The target is a phosphotyrosine protein phosphatase I domain-containing protein from Cetobacterium.

Target sequence: MKTIAFVCRGNSFKSIICERFAKELTNDFIIVSAGTNPAEKVNDDGAKIMKAKSLSMSNYKPHSLDELPQNIDYLVKMGCAVECPFVPAKETIDFDMDKYPANTFEEKELIVNLLEKKVKEFIKSITK

Starting nanobody, numbered sequentially along the chain: QVQLQESGGGSVQAGGSLTLSCAASGYTFKITKMGWFRQAPGKENEGVAAIIIEDGRTTYADSVKGRFTISRDNAKDTVYLRMNSLKPEDTAIYYCASLTAIGGTGRYRQYWGQGTQVTVSS

All structures and outcomes here are computed predictions, and none comes from an assay.

## Variant 1: Y108M

Taken on its own, Y108M in CDR3 appears neutral for predicted binding, so the starting design remains the baseline. The binder's Tyr108 rests against target Ala81, Val82 and Thr92 and forms a backbone hydrogen bond with Thr92. Methionine gives up the packing but keeps the bond, suggesting that the main chain matters more here than the ring.

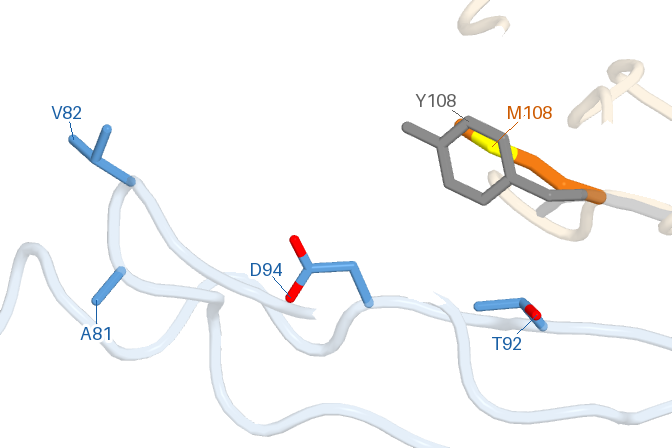
Y108M beside target Ala81, Val82 and Thr92, with the old side chain gray, the new one orange and target residues blue. Here and below, any dashes link polar atoms that lie close in one sampled model; only those that persist from model to model count as bonds in the text.

## Variant 2: L99I

Incorporating L99I in CDR3 is predicted to reduce affinity. The binder's Leu99 touches target Val82, whereas the variant cannot be placed reliably. Isoleucine branches closer to the backbone and may fit less comfortably despite its similar hydrophobicity. Leucine stays.

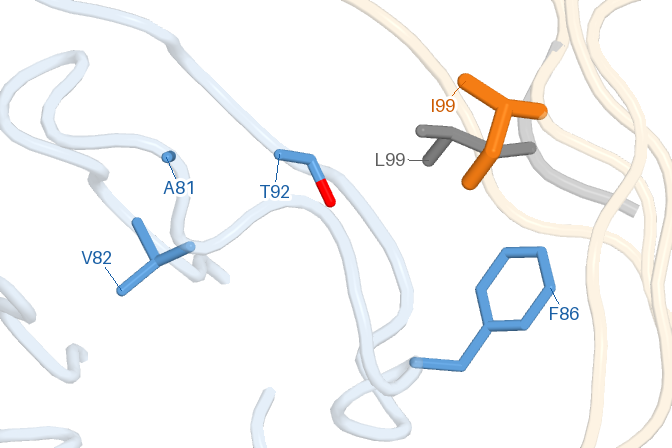
L99I near target Ala81, Val82 and Phe86.

## Variant 3: Q110F

Q110F in CDR3 versus the baseline: the predicted advantage goes to the baseline. The binder's Gln110 lies against target Phe86, Pro88 and Ala89, hydrogen-bonds to the backbone of Val87 and Ala89, and pairs its main chain with that of Lys90. The variant's arrangement is uncertain, but a phenyl ring cannot supply the amide's hydrogen bonds, a likely cost.

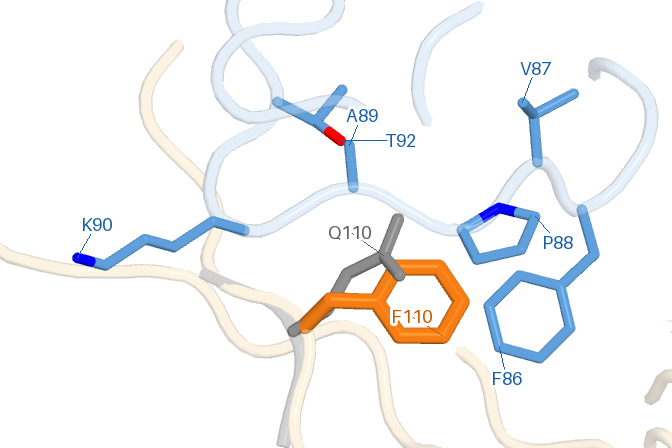
Q110F alongside the target stretch from Phe86 to Lys90.

## Variant 4: G106T

By itself, G106T in CDR3 appears to leave modelled binding about the same, and it is not kept. Glycine and threonine both make a backbone hydrogen bond with target Asp94. The added side chain seems tolerated but finds no new partner.

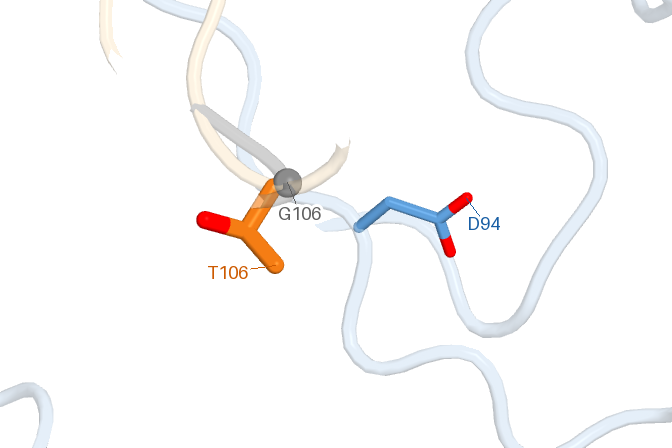
G106T next to target Asp94.

## Variant 5: K33M

Incorporating K33M in CDR1 is expected to boost affinity, and this variant becomes the baseline. The binder's Lys33 hydrogen-bonds to the backbone of target Val82 and Cys84 and leans on Val82 and Phe86. Methionine only grazes target Ala81 and Phe86.

Nearby contacts shift too: binder Arg57 and Thr59 reach target Val82, and binder Leu99 moves from Val82 to Phe86, while binder Thr32 and Tyr108 lose some packing. These exchanges do not clearly explain the gain. Possibly, removing a charge from a hydrophobic patch outweighs the lost hydrogen bonds.

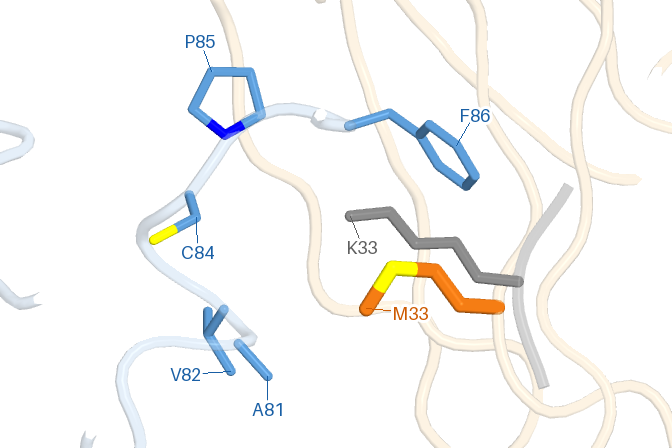
K33M near target Ala81, Val82, Cys84 and Phe86.

## Variant 6: L99Y

Set L99Y in CDR3 against the baseline, and predicted binding favors the baseline. The binder's Leu99 now meets target Phe86, and the tyrosine variant yields no dependable complex. Since isoleucine also falls short, this position may prefer leucine's particular size and shape.

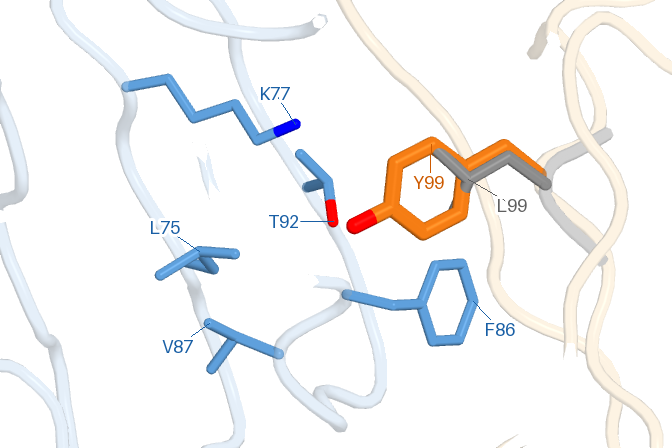
L99Y among target Leu75, Lys77, Phe86 and Val87.

## Variant 7: R107G

Taken alone, R107G in CDR3 appears to strongly disfavor binding in the prediction, so arginine stays. The binder's Arg107 forms a salt bridge with target Glu91 and lies along Ile93. No trustworthy pose emerges with glycine, which has no side chain for either interaction and may also loosen the loop.

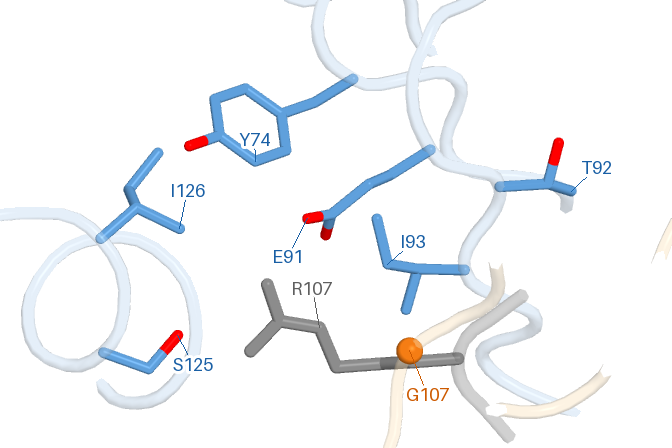
R107G laid onto the baseline's pose, near target Glu91 and Ile93.

## Variant 8: M33W, A50I and Q110K

Incorporating M33W in CDR1, A50I in CDR2 and Q110K in CDR3 is predicted to reduce affinity sharply, and all are dropped. Binder Met33 and Ala50 both skim target Phe86, so larger residues might crowd it. Lysine may also fail to reproduce the hydrogen bonds from binder Gln110 to target Val87, Ala89 and, in this baseline, Thr92. With simultaneous swaps and an unresolved pose, none can be singled out.

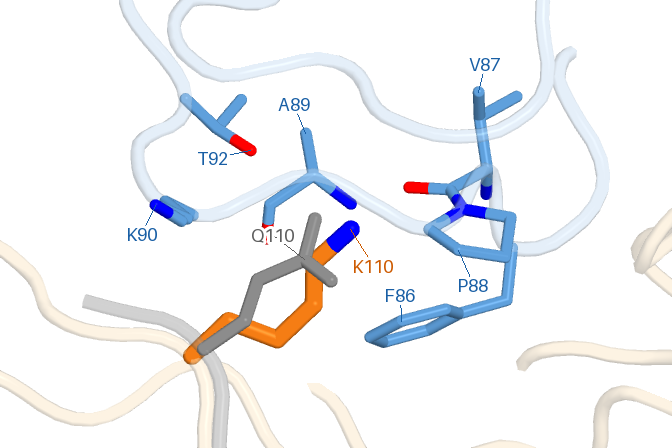
Q110K laid onto the baseline's pose, beside target Val87, Ala89 and Thr92.

## Variant 9: Q110W

Q110W in CDR3 versus the baseline: the baseline has the edge in computed binding. Tryptophan's contacts cannot be read with confidence, but its bulky ring is a poor substitute for an amide that reaches the backbone of target Val87 and Ala89. Together with Q110F, this suggests that hydrogen-bond geometry counts for more here than hydrophobic area.

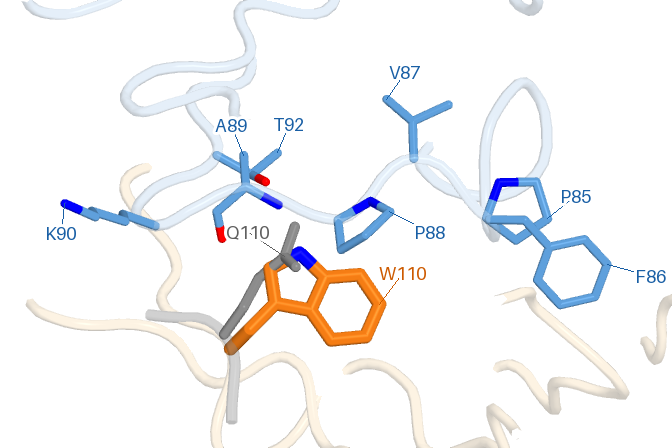
Q110W along target Pro85 through Lys90.

## Variant 10: R57D, T59Y and L99I

Taken together, R57D and T59Y in CDR2 and L99I in CDR3 appear to weaken predicted binding greatly, and none is retained. In the baseline, binder Arg57 and Thr59 touch target Val82, and binder Leu99 touches Phe86. The variant has no convincing placement. Aspartate could repel target Glu83, and L99I is unfavorable alone in the starting design, but each swap's share is unknown.

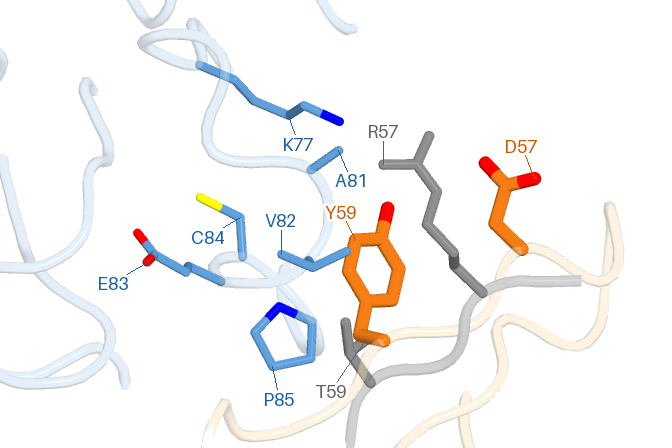
T59Y and R57D near target Val82, Glu83 and Cys84.

## Variant 11: G35K, R57G and R107N

Introducing G35K in CDR1, R57G in CDR2 and R107N in CDR3 is expected to cut affinity steeply, leaving the baseline unchanged. The modelled complex is too uncertain to supply new contacts. Lysine might bring a charge against target Phe86, glycine removes a side chain that meets target Val82, and neutral asparagine cannot form the salt bridge to target Glu91. Any of these could contribute.

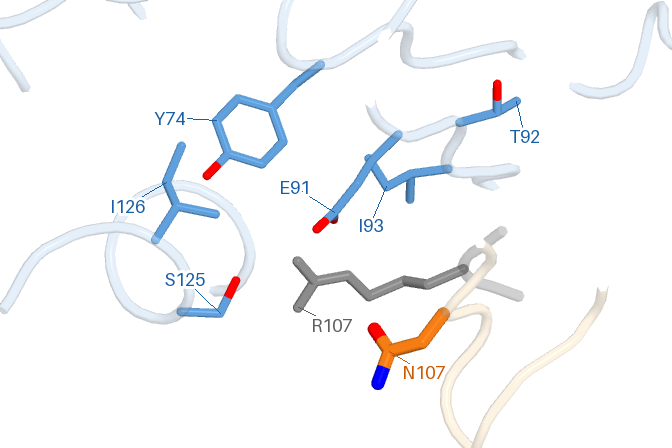
R107N laid onto the baseline's pose, near target Tyr74, Glu91 and Ile93.

## Variant 12: G35I

G35I in CDR1 versus the baseline is roughly a tie in predicted binding, so glycine stays. Binder Gly35 hardly reaches target Phe86, while isoleucine packs against both Pro85 and Phe86. Binder Thr59 also gains contact with that ring, but binder Ala97 and Leu99 lose it, and binder Arg57 leaves target Val82. Packing seems to be redistributed with little net benefit.

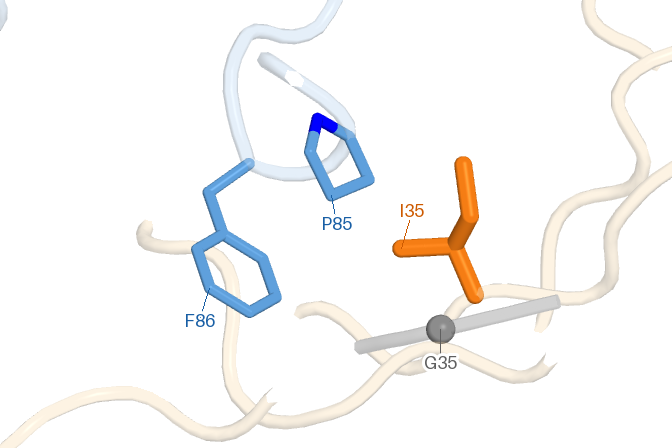
G35I beside target Pro85 and Phe86.

## Variant 13: T59F, A101P and Y108E

As a group, T59F in CDR2 with A101P and Y108E in CDR3 appears to strongly favor modelled binding, and all three enter the baseline. Where binder Thr59 meets only target Val82, phenylalanine spreads across Val82, Glu83 and Cys84. Binder position 101 has no consistent target contact before or after, though proline may stiffen the loop. Binder Glu108 keeps the backbone bond to target Thr92 without tyrosine's packing.

Elsewhere, binder Ile102 reaches target Glu91, and binder Arg107 adds contact with target Tyr74 and a hydrogen bond to Ser125. Binder Arg57 leaves target Val82, while binder Gly106 and Gln110 lose hydrogen bonds to target Asp94 and Thr92, respectively. The broader aromatic contact is a plausible contributor, but no swap is tested alone.

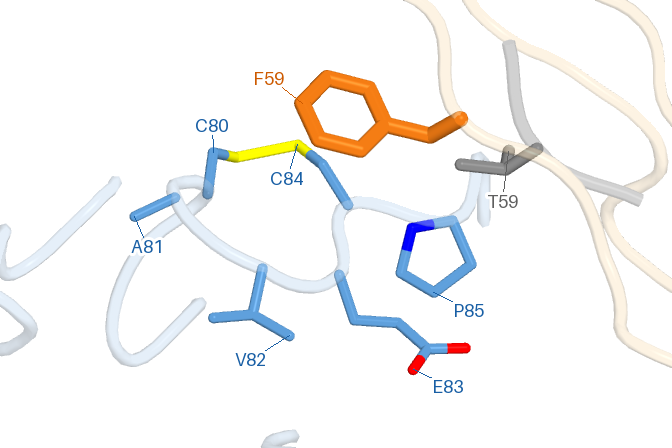
T59F near target Val82, Glu83 and Cys84.

## Variant 14: G106Q

Incorporating G106Q in CDR3 is predicted to raise affinity, and the swap joins the baseline. Binder Gly106 only brushes target Thr92 and Ile93, whereas glutamine settles against Ile93. Its length may provide reach that threonine lacks, although the two are tested in different backgrounds.

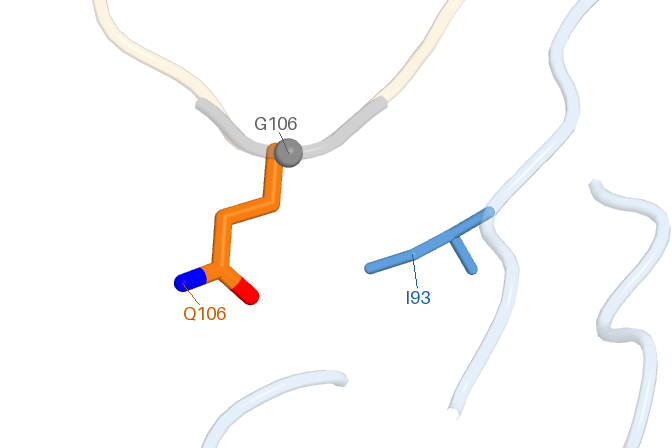
G106Q next to target Ile93.

## Variant 15: T32V, F59T and G103D

T32V in CDR1, F59T in CDR2 and G103D in CDR3 versus the baseline: the baseline holds a large predicted advantage. Binder positions 32 and 103 make no lasting target contact in either design. Binder Phe59 covers target Glu83 and Cys84, while threonine merely skims Cys84 and Pro85.

Binder Met33 also loses target Cys84, and framework Phe37 loses target Phe86 and Val87, although binder Leu99 regains Phe86 and binder Gln110 recovers its bond to Thr92. This fits a useful role for the ring at 59, without excluding effects from the other swaps.

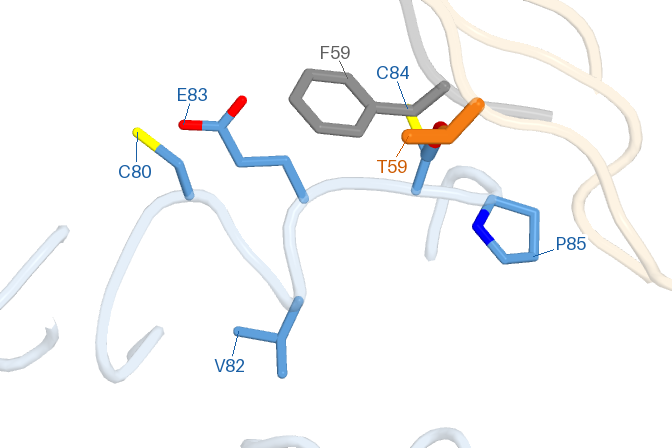
F59T near target Glu83, Cys84 and Pro85.

## What the target wants

The best design carries K33M, T59F, A101P, G106Q and Y108E. It has a confidently modelled interface and is predicted to bind far better than the starting nanobody.

Final sequence: QVQLQESGGGSVQAGGSLTLSCAASGYTFKITMMGWFRQAPGKENEGVAAIIIEDGRTFYADSVKGRFTISRDNAKDTVYLRMNSLKPEDTAIYYCASLTPIGGTQRERQYWGQGTQVTVSS

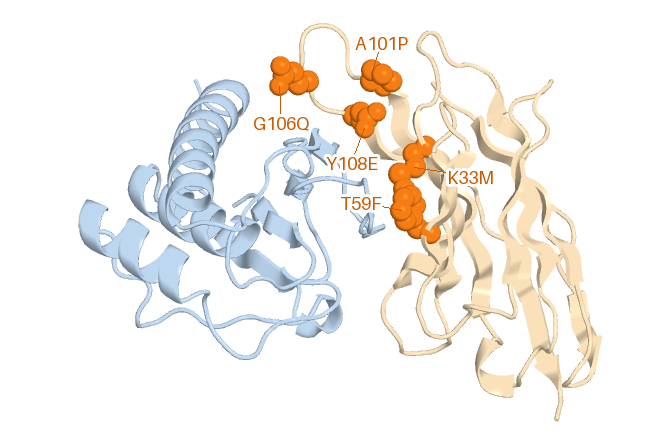
The final complex, with the target pale blue, the binder pale orange and side chains that differ from the start as orange spheres.

The predictions favor a largely hydrophobic surface against target Cys84 through Pro88. Binder Met33, Phe37, Ala50 and Ala97 surround target Phe86, and framework Phe37, Asn45 and Trp112 meet target Pro88. Methionine is preferred to lysine at binder position 33, while support for Phe59 comes only from combined swaps.

Along the target's strand at Glu91 to Ile93, they favor backbone pairing and complementary charge. Binder Arg107 and Arg109 form salt bridges with Glu91, and binder Gln106 rests on Ile93. Binder position 108 bonds to Thr92 through its backbone with every side chain tried. Beside the strand, binder Gln110 supplies an amide for the target's loop backbone.

The predictions argue against removing the binder's arginine at 107, putting aromatic rings at 110, or exchanging leucine at 99 for isoleucine or tyrosine. Added bulk that merely trades one contact for another, as isoleucine at 35 seems to do, offers no clear predicted gain.